# Fitting a nanobody to a PEGA domain

A single tryptophan, the only one in the chain, sits in a loop of our target, a PEGA domain-containing protein from Flavobacteriaceae. The binder is a 118-residue nanobody, whose variable loops are CDR1, CDR2 and CDR3. All the structures and binding effects described here are computed, and none has been measured.

The target sequence: MKKILLLLCLFPFLMANQCNDDDDNGQVNCTQEARAGLNVTVHDAVTHAVLTESVTVVATEGTYIETLELIPGSDIFSGAWERQGSYVLTVSKEGYQTYTSETIVVTADVCHVIPQNVMVQLVPQ

The starting nanobody: EVQLQASGGGLVQPGGSLRLSCAASGIIVSENIMSWYRQAPGKQREVVATITSTGETFYQDSVEGRFTISRDMAKNTVYLQMNSLKPEDTAVYFCNALLLGIGPLMYWGQGTQVTVSS

Predicted starting complex, target first:
């Protein structure tokens, strides 16, 4: 939301503008892509090896439950695509203690969520 | 501006075949992760097939052996060849591009309807 329309009219860089900027009427034009609010990598806490096979990453916010999907060809489990919220992660894999995070807050600017990048270390049982 | 133009859907009998096409502009299909998703009525959108920048392919279990993802670099187009279609394949199919740069960025095309019924 542009509330500084009057100030922009006076900048020399924007001299083509009096009190109505360019072709806009205070409108913000957002980029068209979706961004993942949660981006999780998972490692063995002892060996530091990346863990992807048979790893389950679940984000919860009250009654909302989402299983984050491993991005093909990567080590990243992603989700909360353009969804703000206060999430708790639960990360599990057979042979490891289940990890539960503190609350992770995903906020947004006027256009997109601000991605939260989280590295989880799973402790072998 | 990224545009992903999906086409090729239609009505087909069980056991039939369709080929979906996703013509891309604003990105290069061989430089990004390209996927087909589908969404059946009342269900969540799910990934069906993926082709990575190196050409490695991945499939949902229920379609493996029946569907083939491929690309044509000269036409900047991704395909989904769907064979041995079943009523459970009925869905809107979406082309998707995933860019990994400084963080995952996802672009969607418009859907194309696939209906498998006798």
């Amino acid at each position: 939301m542009k509330k500084i329309l009057l100030l922009l009219c006076l900048f020399p860089f924007l001299m083509a503008n009096q009190c109505n900027d360019d072709d806009d009427n205070g409108q913000v034009n957002c980029t068209q892509e979706a961004r993942a609010g949660l981006n999780v990598t998972v490692h063995d806490a002892v060996t530091h090896a990346v863990l992807t096979e048979s790893v389950t990453v679940v984000a919860t916010e009250g009654t909302y439950i989402e299983t984050l999907e491993l991005i093909p060809g990567s080590d990243i489990f992603s989700g909360a695509w353009e969804r703000q919220g206060s999430y708790v992660l639960t990360v599990s894999k057979e042979g490891y203690q289940t990890y539960t995070s503190e609350t992770i807050v995903v906020t947004a600017d006027v256009c997109h969520v601000i991605p939260q990048n989280v590295m989880v270390q799973l402790v072998p049982q | 501006e990224v545009q992903l133009q999906a086409s090729g859907g239609g009505l087909v009998q069980p056991g039939g075949s369709l080929r979906l096409s996703c013509a891309a502009s604003g990105i290069i299909v061989s430089e990004n992760i390209m996927s087909w998703y589908r969404q059946a009525p009342g269900k969540q959108r799910e990934v069906v097939a993926t082709i990575t920048s190196t050409g490695e392919t991945f499939y949902q279990d229920s379609v493996e052996g029946r569907f083939t993802i491929s690309r044509d670099m000269a036409k900047n187009t991704v395909y989904l060849q769907m064979n041995s279609l079943k009523p459970e394949d009925t869905a809107v199919y979406f082309c998707n591009a995933l860019l990994l740069g400084i963080g995952p960025l996802m672009y969607w095309g418009q859907g194309t309807q696939v209906t498998v019924s006798s």

Residues are numbered sequentially along each chain, not by an antibody scheme. Each trial makes one change to the template, meaning the best design so far, and is compared with it. The first template is the starting nanobody, which has no reliably predicted position on the target.

1. M106S, in CDR3, ranks worse than the template. A long, flexible, hydrophobic side chain gives way to a short polar one. Neither version settles convincingly on the target, so there are no trustworthy contacts to explain the difference. M106 stays.

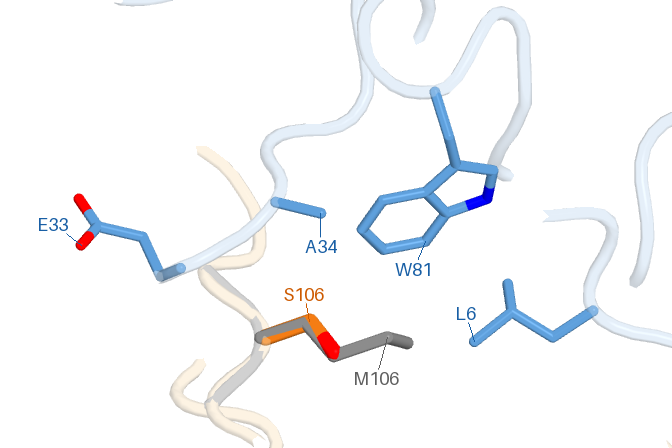
M106S near target L6, E33, A34 and W81, with the old binder laid onto the new pose; in the close-ups, the old side chain is gray, the new one orange and target residues blue. The close-ups each come from a single predicted structure, whose polar contacts are dashed; only those that persist from model to model count as bonds in the text.

2. With F58W, in CDR2, computed binding goes down. The position remains aromatic but gains a larger ring system. The binder's placement is uncertain both before and after, so the loss cannot be traced to a particular interaction, and the change is dropped.

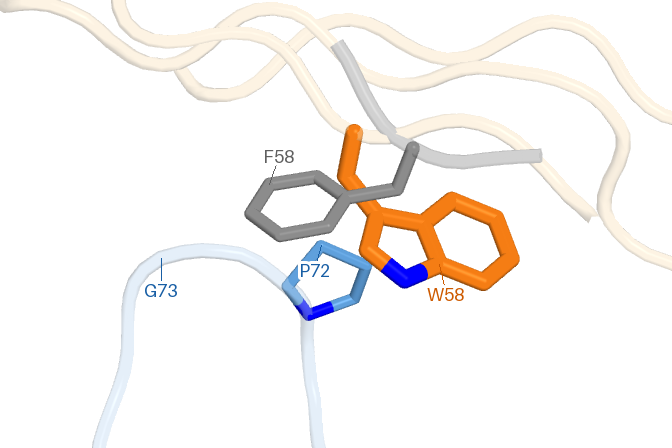
F58W, shown with target P72 and G73.

3. M106Y is expected to reduce affinity. Tyrosine puts a rigid ring and a hydroxyl where CDR3 had a flexible chain, and the model still finds no dependable way to dock the binder. The template keeps its methionine.

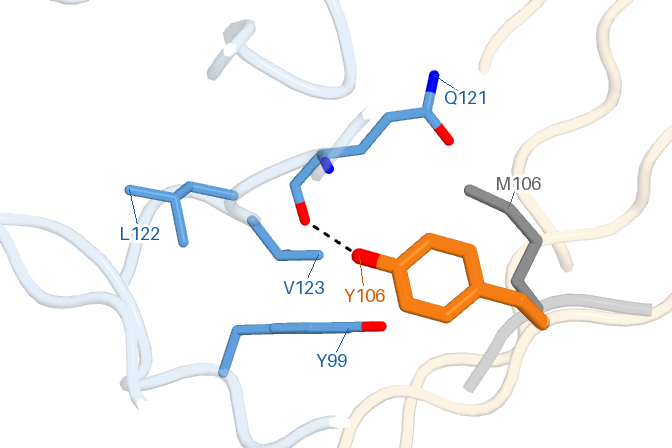
M106Y with target Y99, Q121, L122 and V123, the old binder laid onto the new pose.

4. F58Q ranks better. The new glutamine in CDR2 makes no consistent contact with the target, so the contacts do not account for the gain. A polar side chain may simply suit an exposed position better than an aromatic ring does. The design with Q58 becomes the template.

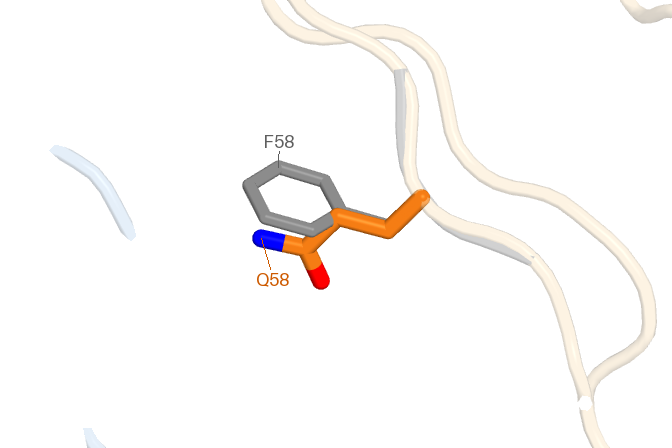
F58Q, with no target residue close enough to be drawn.

5. With P104T, in CDR3, predicted affinity rises sharply. The proline lay against target N39 and W81. Threonine keeps the W81 contact, adds one with target I71, and hydrogen-bonds to target N39 and S78, both in strands. Its backbone also pairs with that of target A36 and makes a further hydrogen bond to N39. The whole binder shifts, and its T50 comes to rest on target P72.

The chemistry suggests why. Proline has no backbone NH to donate and restricts the shape of a loop. Threonine restores that NH and offers both a hydroxyl for polar partners and a methyl for hydrophobic ones, a good match for this mixed patch. T104 joins the template.

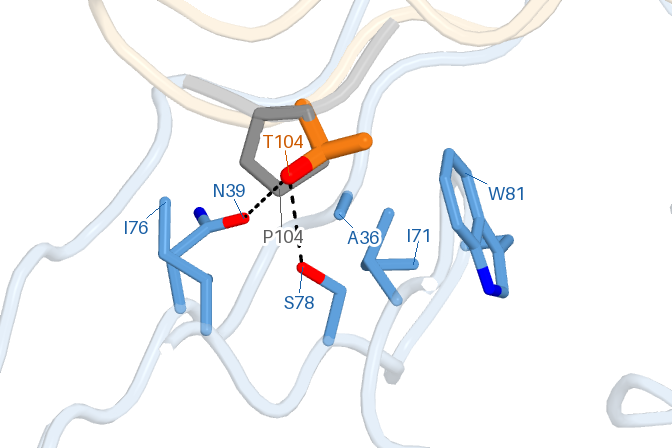
P104T among target A36, N39, I71, I76, S78 and W81, with the old binder laid onto the new pose.

6. Computed binding goes up with T52I. In CDR2, the threonine already rested on target P72, and isoleucine keeps that contact while extending to G73. Both side chains branch close to the backbone, but isoleucine is longer and entirely nonpolar. That probably suits a proline ring and a neighbouring glycine, which offer surface to lie against but no polar side chain. I52 is carried forward.

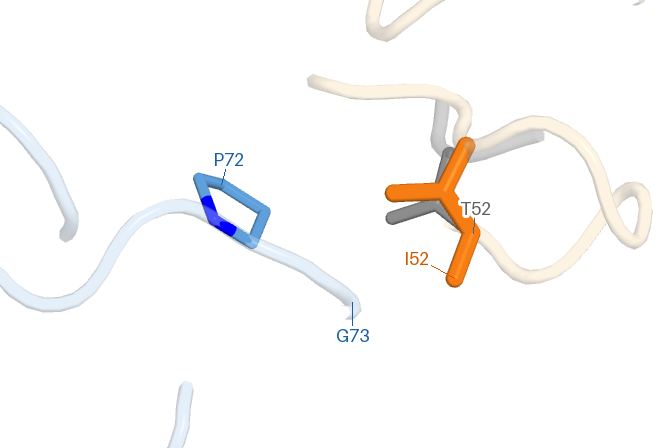
T52I beside target P72 and G73.

7. T50M, also in CDR2, ranks worse. Methionine touches target P72 just as threonine did and finds no new partner, while over in CDR3 the binder's M106 stops packing against target A34. The longer side chain may nudge the binder out of its best fit. The template retains T50.

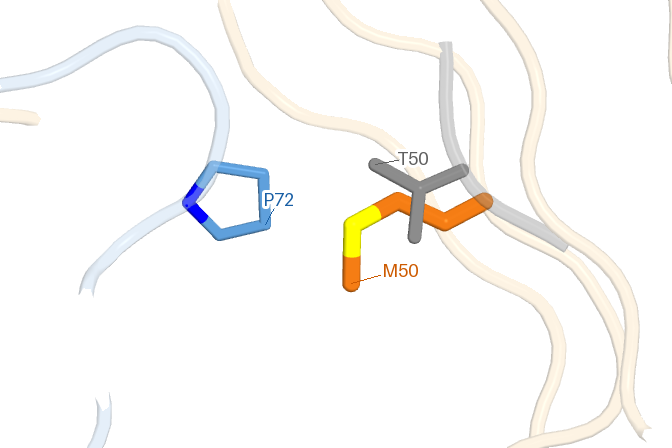
T50M next to target P72.

8. Y107A, in CDR3, sends predicted affinity steeply down. The tyrosine lay against target E33, which alanine can only graze, and the packing of binder M106 on target A34 is lost as well. Although glutamate is charged at its tip, its stem is hydrocarbon, and a broad ring can rest along it. A lone methyl group is probably too small to do that job. Y107 stays.

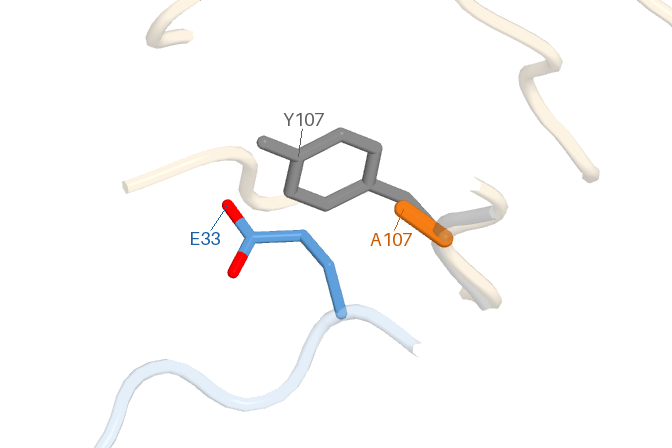
Y107A, shown with target E33.

9. Y59M leaves computed binding about where it was. Neither the tyrosine nor the methionine at this CDR2 position keeps in steady touch with the target, which is consistent with a ring being removed at no clear cost. With nothing gained, the template is unchanged.

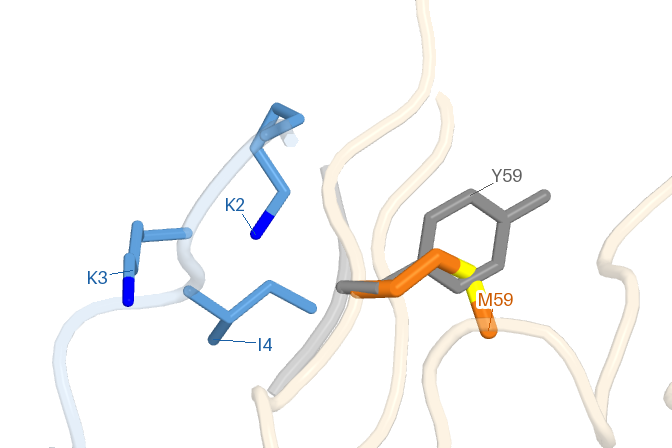
Y59M, with target K2, K3 and I4.

10. M106S, now tried on a template carrying F58Q + P104T + T52I, again ranks worse. This time there are contacts to read. Methionine makes a backbone-to-backbone hydrogen bond with target A34 and packs against both A34 and W81. Serine preserves the hydrogen bond and some contact with W81, but the packing on A34 goes, and binder L98 loses its own contact with W81. The backbone bond is evidently not enough, and the methionine side chain seems to help hold together a hydrophobic cluster around the tryptophan. M106 is kept.

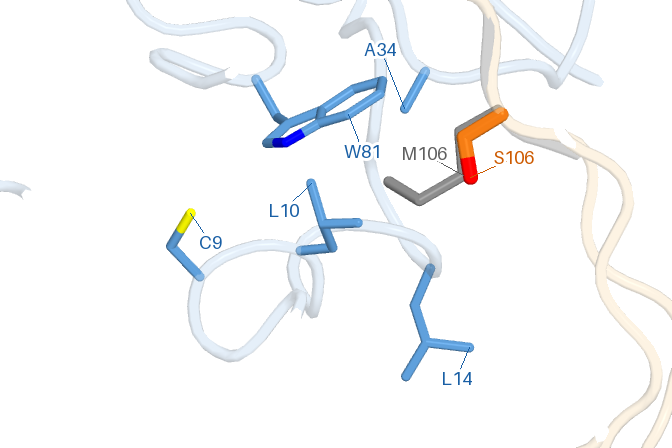
M106S with target A34 and W81, along with C9, L10 and L14.

11. Y107F ranks about the same as the template. Phenylalanine is tyrosine without the hydroxyl, and it lies against target E33 as tyrosine does. Set beside the alanine result, this suggests that the ring does the work and the hydroxyl adds little. The template continues with Y107.

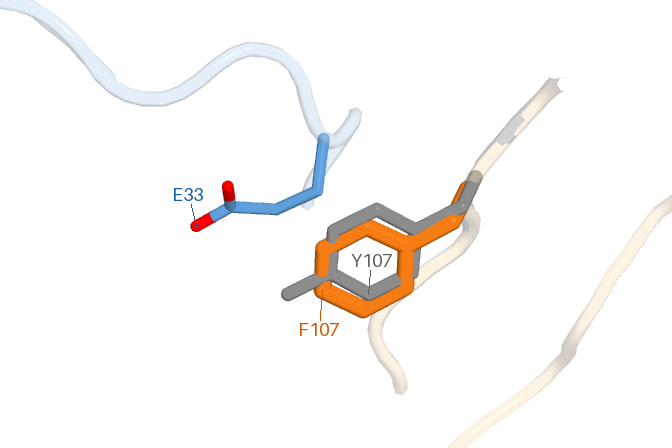
Y107F beside target E33.

12. T104Q is expected to reduce affinity greatly. Glutamine retains much of what threonine had: the backbone pairing with target A36, a hydrogen bond to N39, and packing on I71 and W81. It even reaches target I76. However, the hydrogen bond to S78 and the backbone bond to N39 both disappear. Elsewhere, target P72 loses contact with binder I33 in CDR1 and gains it with binder Q58.

Being polar, then, does not seem sufficient here. Threonine holds its hydroxyl close to the backbone, whereas glutamine carries its amide farther out and probably cannot satisfy the same partners. T104 remains.

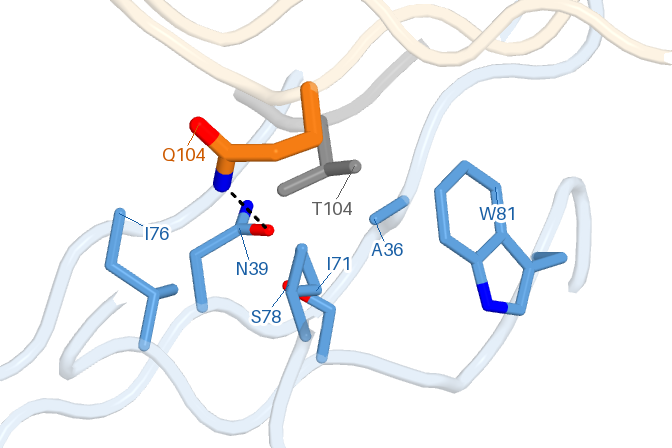
T104Q among target A36, N39, I71, I76, S78 and W81.

13. With G103R, computed binding drops a long way. This CDR3 glycine only brushes target N39, P115 and N117, yet with arginine in its place the binder no longer has a reliable pose. Sparse contacts need not mean spare room: a long, charged side chain may not fit, or the loop may need a backbone shape that glycine adopts most easily. The change is discarded.

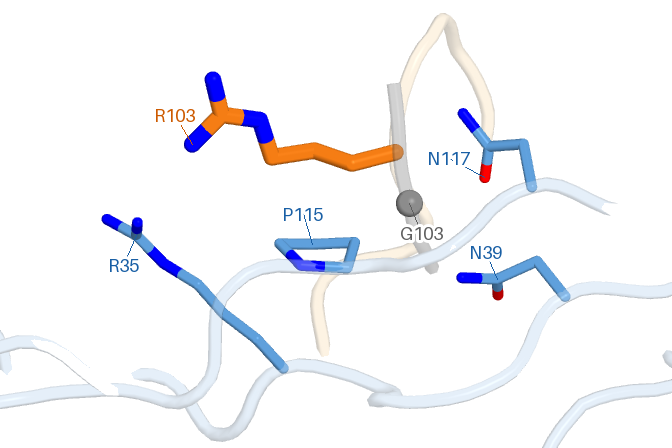
G103R near target R35, N39, P115 and N117.

14. Predicted affinity is essentially unchanged by Y59T. The small, polar threonine has no lasting contact with the target, and neither did the tyrosine. Aromatic, aliphatic and polar side chains have now ranked much alike here, as one would expect of a position outside the interface. The template keeps Y59.

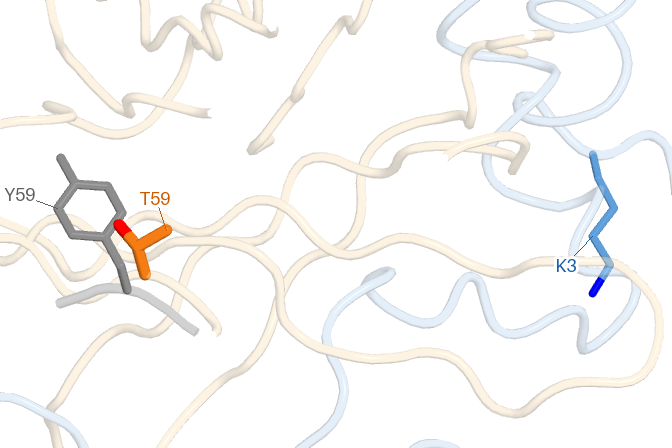
Y59T, shown with target K3.

15. Q58W ranks worse. The glutamine just skims target P72, while tryptophan, for all its size, finds no stable contact, and binder M106 no longer packs against target A34. Tryptophan has now fallen short of both phenylalanine and glutamine at this position, so aromatic bulk appears unhelpful, though the contacts do not show how it disturbs CDR3. Q58 stays.

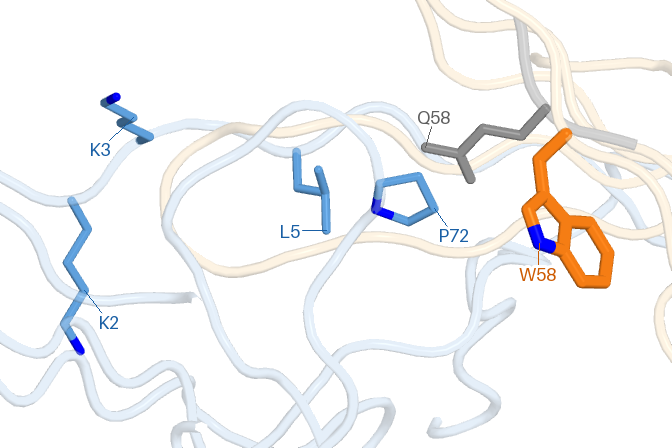
Q58W with target P72, K2, K3 and L5.

16. G103S brings a large fall in predicted affinity. Serine makes fuller contact with target P115 than glycine did, but next door, binder T104 loses its backbone hydrogen bond to target N39. Since a small, neutral side chain is costly too, arginine's size and charge cannot be the whole story at this position. More likely, glycine's flexibility or lack of a side chain lets the loop set T104 in place. G103 is retained.

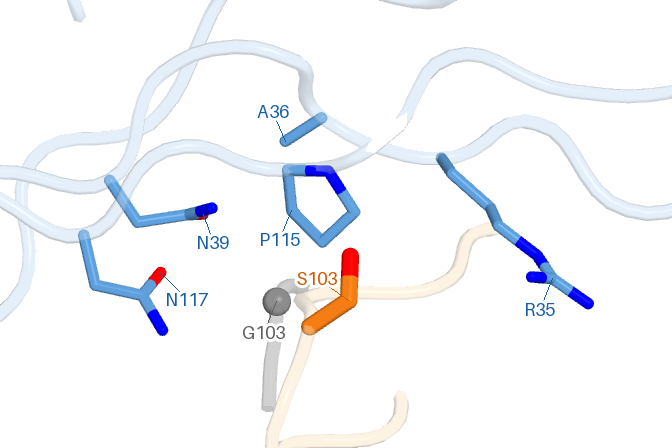
G103S among target R35, A36, N39, P115 and N117.

17. T104R ranks far worse. The threonine's hydrogen bonds to target A36, N39 and S78 and its packing on I71 and W81 give way to a complex that cannot be modelled with confidence. There are no new contacts to interpret, but the result fits the glutamine trial: this spot seems to need a compact side chain, and arginine is longer still and charged. The template holds on to T104.

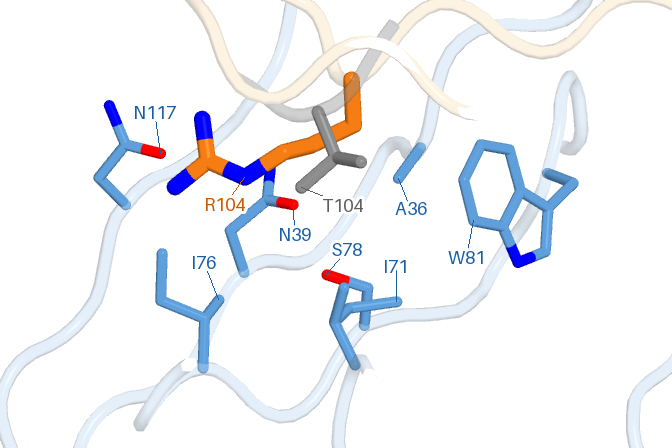
T104R with target A36, N39, I71, I76, S78, W81 and N117.

18. With Y107S, computed binding goes down substantially. Like alanine, serine hardly reaches target E33, where the tyrosine packed. It has a hydroxyl but no ring, the reverse of phenylalanine, which supports the inference that the ring's broad surface is what counts. The change is not kept.

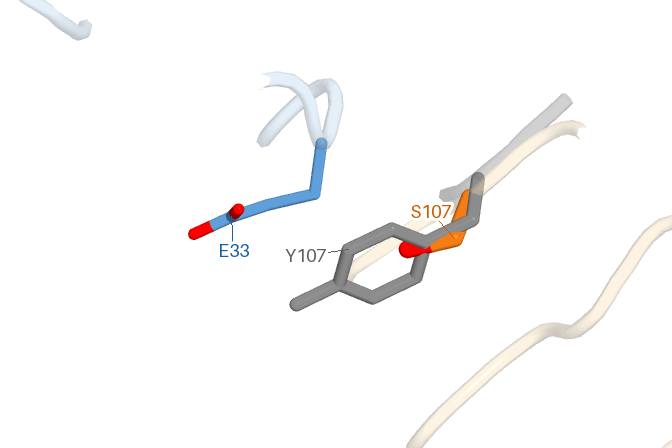
Y107S next to target E33.

The best design overall is the one made in trial 6, carrying F58Q + P104T + T52I. It ranks far better than the starting nanobody and has a confidently predicted interface, though whether it really binds is unknown.

Its sequence: EVQLQASGGGLVQPGGSLRLSCAASGIIVSENIMSWYRQAPGKQREVVATIISTGETQYQDSVEGRFTISRDMAKNTVYLQMNSLKPEDTAVYFCNALLLGIGTLMYWGQGTQVTVSS

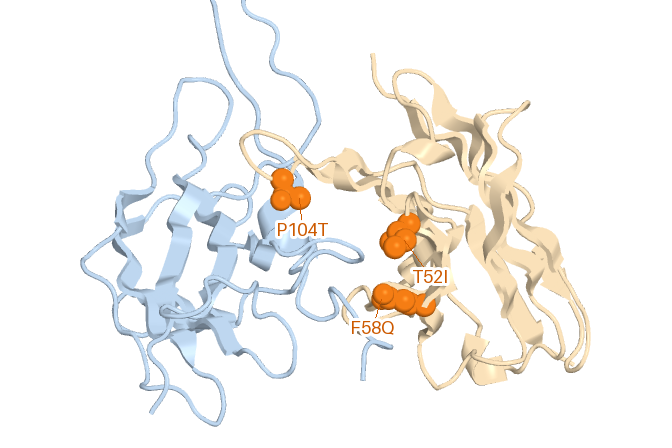
The final complex, with the target in pale blue, the binder in pale orange and the side chains that differ from the start as orange spheres.

## What this target wants from a binder

The predictions favor an interface carried mainly by CDR3, with a compact threonine at binder position 104. It hydrogen-bonds to target N39 and S78, pairs its backbone with A36, and packs on I71 and W81. Just before it, they favor glycine at 103. Methionine is preferred at 106, where it covers target A34 and W81 and pairs with the A34 backbone. Position 107 calls for an aromatic ring against target E33, with tyrosine and phenylalanine ranking about equally.

Binder leucines fill out the modelled interface: L98 on target I71 and W81, L100 on I71 and S74, and L105 on E33 and R35. A second patch forms around target P72, which meets binder I33, T50 and I52. Here the predictions favor hydrophobic isoleucine at 52, reaching to G73, and the smaller threonine over methionine at 50. The leucines and I33 were never varied, so their importance is inferred from contacts alone. At the edge, glutamine is preferred at 58, while 59 tolerates each side chain tried.

The predictions weigh against proline or long side chains at 104, even a small side chain at 103, serine at 106, loss of the ring at 107, and aromatic bulk at 58. Above all, they favor keeping the fit of CDR3 around target N39 and W81 intact, since a new contact can easily come at the price of a hydrogen bond there.